Scientist: A lone tryptophan sits among lysines and arginines at this site on an FHA domain-containing protein from Eubacteriales.

The target sequence is: MLRKMRKWKMNRKQVKNEGEYTPWIHLKDVHDKTRVYEYKLEGCMVVGRDPHLCDVAIVEEPTVSGRQCRLYTEENEVYLMDLDGTNPTYHNNVKVVEDVTLRSGDVISFGEMDFYVEIK

The starting minibinder, 81 residues long, is: SEEELQRLIVRIVDQMIDQAEEEAEEVGGEEGDEAYDEVREIIEALIAAYKDTNENFAFILKLKARRVERLQEEFREAQAQ

Structure prediction before any mutation:
Amino acid sequence: MLRKMRKWKMNRKQVKNEGEYTPWIHLKDVHDKTRVYEYKLEGCMVVGRDPHLCDVAIVEEPTVSGRQCRLYTEENEVYLMDLDGTNPTYHNNVKVVEDVTLRSGDVISFGEMDFYVEIK
Amino acid sequence: SEEELQRLIVRIVDQMIDQAEEEAEEVGGEEGDEAYDEVREIIEALIAAYKDTNENFAFILKLKARRVERLQEEFREAQAQ
């Protein structure tokens, strides 16, 4: 027998106090201070042009990919990941190839868009 | 709803990871390693179930699998001391 059976305990009231880091992400357009996108990051969020595919949709911006990048949380940090769209994602003017830590005050860029990031 | 089910699945997966960690710390050795392997297998089955129908949820589950891998590696390193 190569398989072992394990009894898992499932308890509705066994809600851990660990580690639900659900910050608010603010993306503030560098070139238009009236354009701000705000989203509560519960696990992950997709940013791009297509409102059917993204949690934050930057509509009517043809230089933004349909699915441009993903932000996600892991171990109480926020990470930025490129989704291999038409245009690259940049973090502080560096092309994102491997996932990078995202912090307040950073700038993310893709297409003709530049956003200041605040993580609250 | 589908979202309520997904939140429940995440909660259950998190509980299984915590229980695997507690058991591994208690028993050690190969039995501890197997506790992590079992939860990894369950998470991978969930990923496979969702990868074509809910890519964002599958991604969240992949993050859970990465957490288990890190915990298991830390466990193996501690056992080697």
């Amino acid at each position: 027998m190569l398989r072992k059976m394990r009894k898992w305990k499932m308890n509705r009231k066994q809600v851990k106090n660990e580690g639900e880091y659900t910050p608010w992400i603010h993306l503030k357009d560098v070139h238009d201070k009236t354009r701000v996108y705000e989203y509560k990051l519960e696990g992950c969020m997709v940013v791009g042009r297509d409102p059917h595919l993204c949690d934050v949709a930057i509509v009517e911006e043809p230089t933004v990919s349909g699915r441009q990048c993903r932000l996600y949380t892991e171990e109480n940090e926020v990470y930025l990941m490129d989704l291999d769209g038409t245009n690259p994602t940049y973090h502080n003017n560096v092309k994102v190839v491997e996932d990078v830590t995202l912090r307040s005050g950073d700038v993310i860029s893709f297409g003709e868009m530049d956003f200041y990031v605040e993580i609250k | 709803s589908e979202e309520e089910l997904q939140r429940l699945i995440v909660r259950i997966v998190d509980q299984m990871i915590d229980q695997a960690e507690e058991e591994a710390e208690e028993v050690g050795g190969e039995e501890g390693d197997e506790a992590y392997d079992e939860v990894r297998e369950i998470i991978e089955a969930l990923i496979a179930a969702y990868k074509d129908t809910n890519e964002n949820f599958a991604f969240i589950l992949k993050l859970k699998a990465r957490r288990v891998e890190r915990l298991q590696e830390e466990f193996r390193e501690a056992q080697a001391q």

How do they meet?

Colleague: Every structure and binding effect here is a computed prediction, not a measurement. Binder helices 1 and 2 gather around that tryptophan, target Trp8. Helix 3 lies across target Cys44, Tyr72 and Met81, with salt bridges on either side. Each trial modifies the baseline, meaning the best design so far.

Scientist: How do you rate Glu38Asp+Leu71Ile?

Colleague: Beneficial, by prediction, and it becomes the baseline. In binder helix 2, the shorter Asp38 gives up a salt bridge to target Arg6. In helix 3, Ile71 rests against target Arg12, where leucine had no stable partner. The binder shifts, and its Glu21 also pairs with that arginine. Neither mutation can be credited alone.

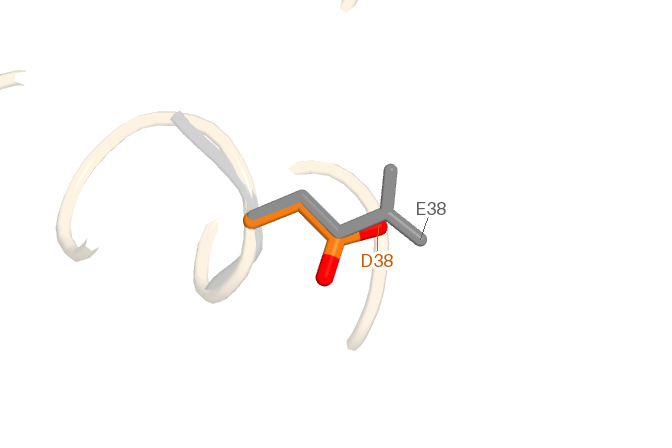
Glu38Asp, with the old binder overlaid on the new pose; close-ups show old side chains in gray, new ones in orange and any target residues in blue. Each close-up shows one of several predicted models, with close polar atoms joined by dashes; the text follows the consensus of the predictions, so the two can differ.

Scientist: Any binding benefit from Gln15Glu+Glu74Arg?

Colleague: None; it's a predicted liability. Binder position 15, in helix 1, has no lasting contact either way. Position 74, in helix 3, goes from grazing target Trp8 and Arg12 to grazing target Glu75. The pose moves and binder Ile71 leaves target Arg12, perhaps because the added positive charge suits that basic helix poorly.

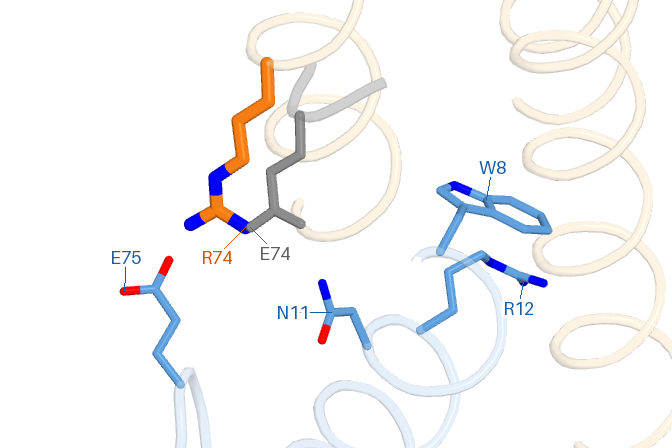
Binder Glu74Arg with target Trp8, Asn11, Arg12 and Glu75.

Scientist: Is Glu22Lys+Asn56His better, worse or a tie?

Colleague: Far worse in the prediction, with no reliable placement of the binder. In the baseline, binder Glu22 brushes target Lys16, while Asn56 in helix 3 hydrogen-bonds to target Arg67 and Arg70. Lysine may repel lysine, and a histidine ring may not fit where the small amide does.

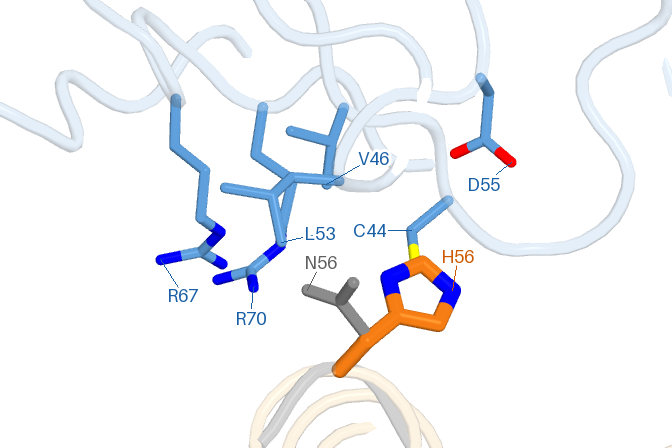
Asn56His overlaid on the baseline pose, near target Leu53, Arg67 and Arg70.

Scientist: What does Glu25Ala+Glu74Arg do to binding?

Colleague: It's expected to impair it. Alanine in binder helix 1 loses glutamate's packing against target Lys9, and binder Arg74 finds no steady partner. Some starting contacts with target Trp8 return as the pose shifts, but binder Glu21 and Ile71 release target Arg12. Both pairs containing Glu74Arg fare worse, which casts suspicion on it without isolating it.

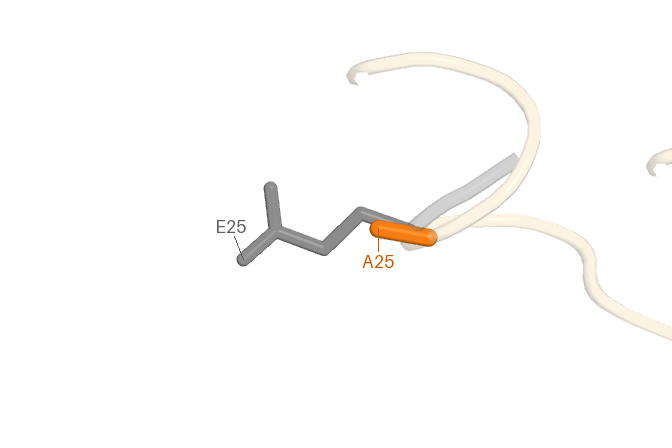
Glu25Ala, with the old binder overlaid on the new pose.

Scientist: How would you categorise Phe59Tyr+Ala78Gln for affinity?

Colleague: As strongly affinity-reducing, by prediction, and no dependable pose emerges. Both sit in binder helix 3, where Phe59 nestles among target Cys44, Arg70, Tyr72 and Met81, and Ala78 meets target Trp8. Burying tyrosine's hydroxyl could be costly, and glutamine could crowd the tryptophan.

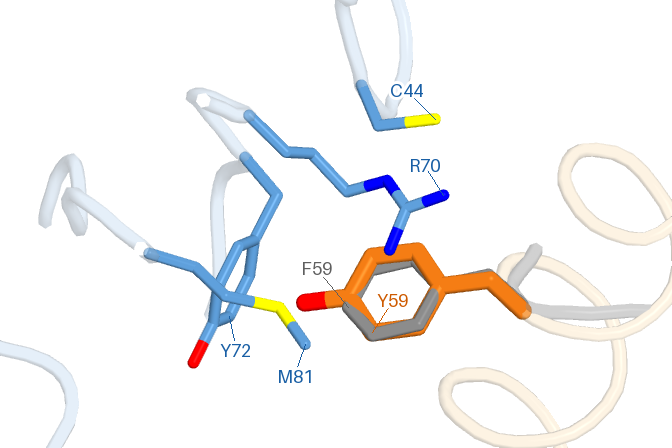
Phe59Tyr overlaid on the baseline pose, with target Cys44, Arg70, Tyr72 and Met81.

Scientist: What's the binding outcome of Asn56Asp+Arg66Met?

Colleague: A large predicted reduction, leaving the pose uncertain. Methionine cannot keep the salt bridge from Arg66, in binder helix 3, to target Glu74. Aspartate might seem suited to the target arginines that binder Asn56 bonds with, but any such attraction fails to rescue the pair.

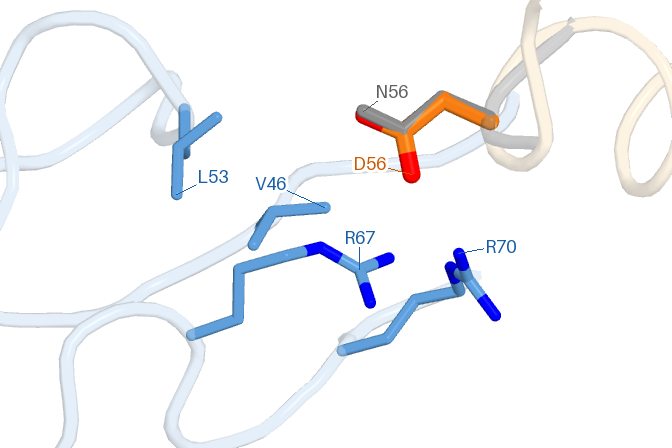
Asn56Asp overlaid on the baseline pose, with target Val46, Leu53, Arg67 and Arg70.

Scientist: Rate Glu22Arg+Arg70Tyr as a modification.

Colleague: Very harmful, the prediction says, with no trustworthy pose. The binder's Arg70, in helix 3, forms salt bridges with target Glu74 and Glu75, which neutral tyrosine cannot replace. Binder Arg22 may also bring positive charge too near target Lys16.

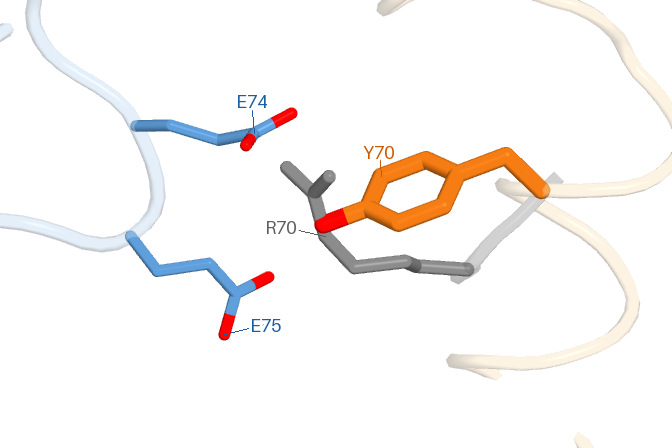
Binder Arg70Tyr overlaid on the baseline pose, with target Glu74 and Glu75.

Scientist: Does Asn56Ile+Arg66Met bring any benefit?

Colleague: No, it's a major computed liability, and the binder's position is unresolved. Isoleucine's side chain cannot hydrogen-bond to target Arg67 and Arg70, and methionine again removes the charge facing target Glu74. Since Arg66Met accompanies both Asn56Asp and Asn56Ile, it could account for both results.

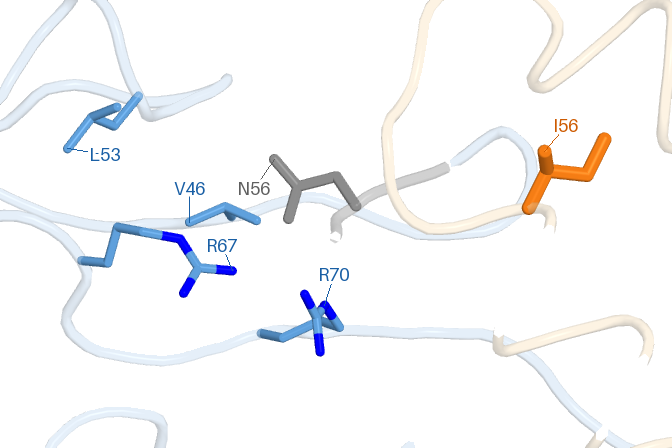
Asn56Ile overlaid on the baseline pose, with target Val46, Leu53, Arg67 and Arg70.

Scientist: Better, worse or a tie for Val10Ile+Ile60Val?

Colleague: Better, as modelled, so both join the baseline. Binder position 10, in helix 1, stays off the target, while the smaller Val60 in helix 3 only skims target Cys44, which isoleucine pressed against. Binder Asn56 gains a hydrogen bond to the backbone of target Leu53, and binder Asp14 no longer sits close to the like-charged target Glu20. The pair may let the helices settle more comfortably.

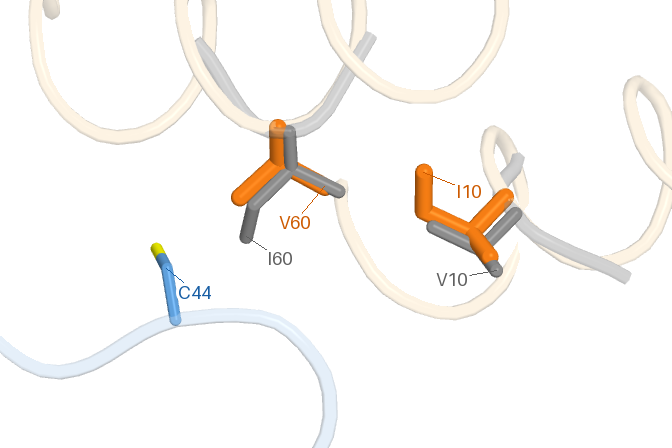
Ile60Val and Val10Ile, with target Cys44.

Scientist: Explain what Leu8Glu does to binding.

Colleague: It enhances predicted binding and is carried forward. Neither side chain at this position in binder helix 1 makes a persistent target contact, so the contacts don't explain the gain.

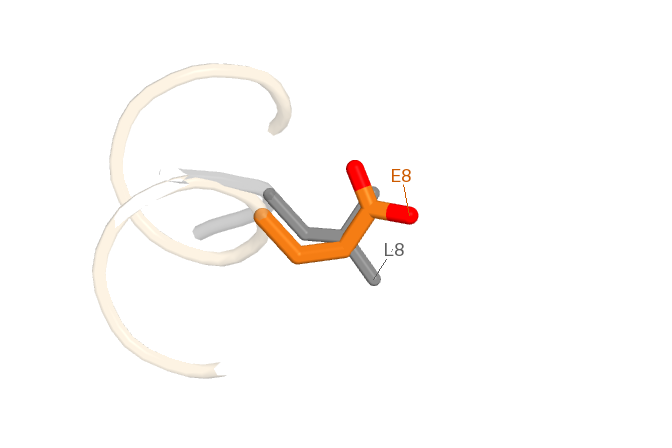
Leu8Glu on the binder, with no target residue close enough to draw.

Scientist: Which affinity category fits Glu55Trp+Ala78Gln?

Colleague: Affinity-reducing, by a wide computed margin. In binder helix 3, Trp55 lies against target Val46, Arg67, Arg70 and Leu83, but forfeits glutamate's salt bridges to those arginines. Binder Gln78 keeps only target Trp8, whereas alanine also reaches target Lys4 and Met5. The pose shifts, costing binder Asn56 hydrogen bonds. Added bulk seems a poor substitute for paired charges and a close fit.

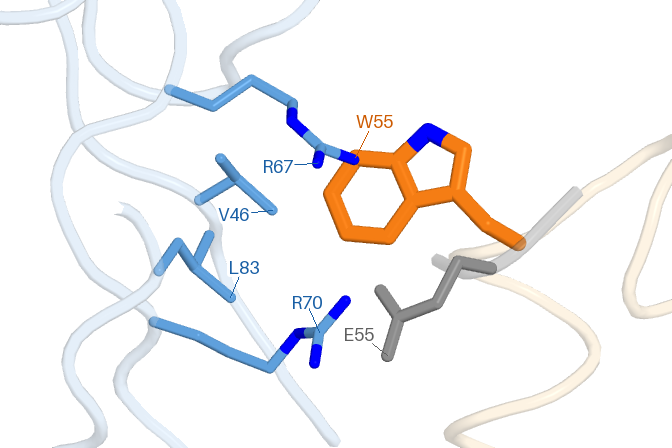
Glu55Trp with target Val46, Arg67, Arg70 and Leu83.

Scientist: What comes of Phe59Tyr+Arg66Pro?

Colleague: A steep reduction in expected binding, without a credible pose. Tyrosine again adds a hydroxyl where binder Phe59 meets target Arg70, Tyr72 and Met81. Proline removes the salt bridge to target Glu74 and, lacking a backbone amide hydrogen, may kink helix 3. Either mutation could be responsible.

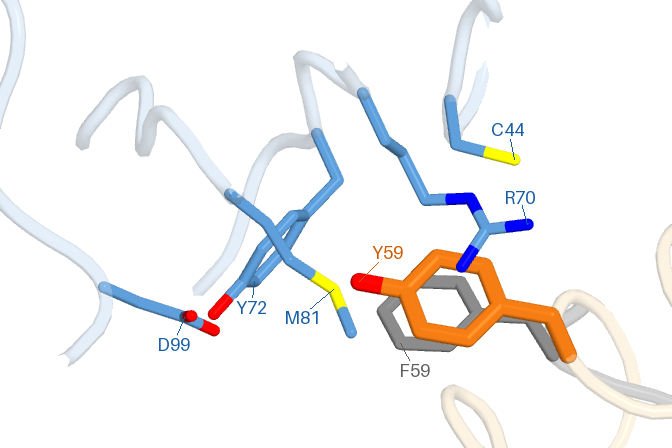
Phe59Tyr overlaid on the baseline pose, near target Arg70, Tyr72, Met81 and Asp99.

Scientist: How does Arg11Leu rate?

Colleague: Very harmful, according to the prediction. Arg11, in binder helix 1, has no steady target partner, and leucine merely grazes target Asn17. Yet the binder moves, separating its Glu21 from target Arg12 and its Glu25 from target Lys9. The effect appears indirect; local contacts don't account for it.

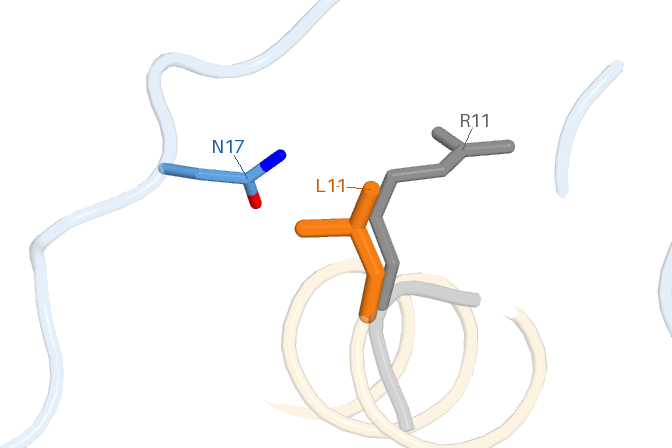
Arg11Leu with target Asn17, the old binder overlaid on the new pose.

Scientist: Any benefit from Glu3Lys+Arg11Leu?

Colleague: None; this trial predicts a large loss. Both original helix 1 residues lack stable target contacts. Binder Lys3 now brushes target Tyr39, while Leu11 holds nothing. In the shifted pose, binder Phe59 and Val60 gain packing against target Cys44, but binder Phe75 leaves target Met5, and hydrogen bonds to target Lys9 and Leu53 disappear. Given its result alone, Arg11Leu may be sufficient cause.

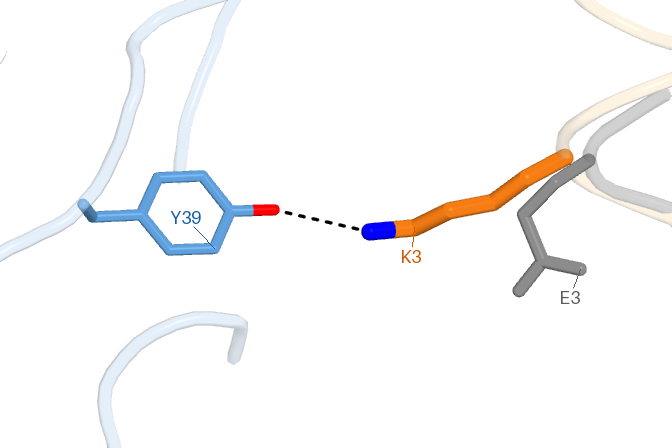
Glu3Lys with target Tyr39, the old binder overlaid on the new pose.

Scientist: Would you tag Asp14Asn as better, worse or a tie?

Colleague: Worse, as computed. In binder helix 1, Asn14 hydrogen-bonds to target Glu20, where aspartate has no lasting contact. The binder repositions, and its Arg7 pairs with target Glu42, but its Asn56 loses target Leu53 and Arg67, and its Glu25 loses a backbone hydrogen bond with target Lys9. The new contacts apparently don't repay those losses.

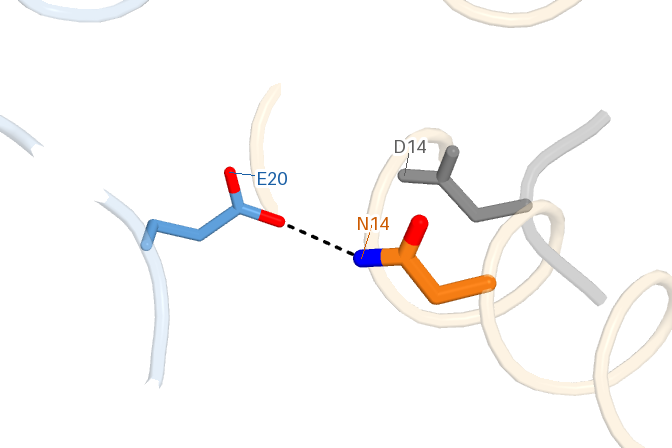
Asp14Asn with target Glu20.

Scientist: What does Met16Ile+Asp38Glu do to binding?

Colleague: It leaves predicted binding about the same, and the baseline stays. These positions in binder helices 1 and 2 have no sustained target contact before or after. Restoring Glu38 doesn't restore its original salt bridge, suggesting that the current pose has little use for it.

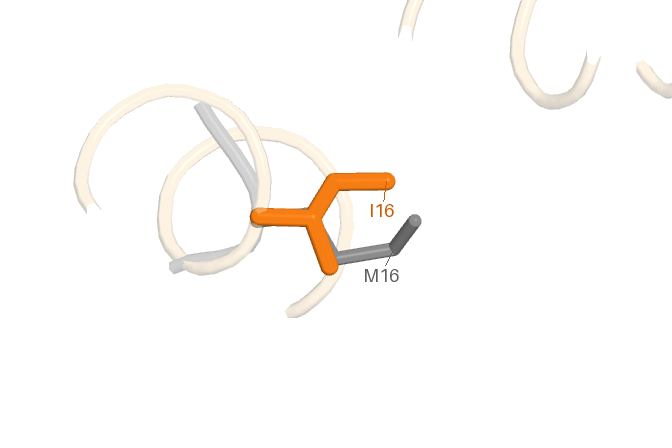
Met16Ile, with no target residue close enough to draw.

Scientist: Which design is best overall?

Colleague: The one carrying Leu8Glu+Val10Ile+Glu38Asp+Ile60Val+Leu71Ile. It is predicted to be far better than the start, with a confidently modelled interface.

Its sequence is: SEEELQREIIRIVDQMIDQAEEEAEEVGGEEGDEAYDDVREIIEALIAAYKDTNENFAFVLKLKARRVERIQEEFREAQAQ

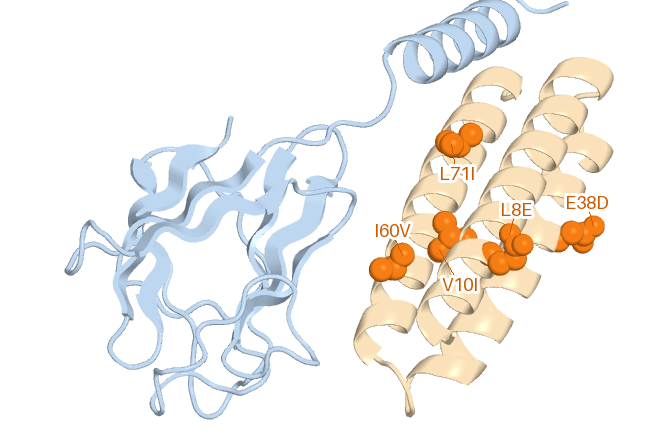
The final complex, with the target in pale blue, the binder in pale orange and side chains differing from the start as orange spheres.

Scientist: So what does this target want from a binder?

Colleague: The predictions favor a helix 3 that matches the target's charges. Acidic Glu55 and the small amide of Asn56 face target Arg67 and Arg70, while the binder's basic Arg66 and Arg70 face target Glu74 and Glu75. Between them, nonpolar binder Phe59 and Leu63 cover target Tyr72, with compact Val60 alongside.

Against the target's helical stretch, they favor nonpolar binder Ile71 at target Arg12, and aromatic binder Tyr36 and Phe75 plus small Ala78 around target Trp8. On helix 1, acidic Glu21 pairs with target Arg12 and Lys16, and Glu25 meets target Lys9. Binder Glu8, Arg11 and Asp14 are preferred to the alternatives tried, despite lacking steady contacts.

The predictions disfavor removing helix 3's salt bridges, replacing binder Asn56, enlarging binder positions 59 and 78, or making binder positions 22 and 74 positive. Those warnings all come from paired mutations, so each position's own share remains uncertain.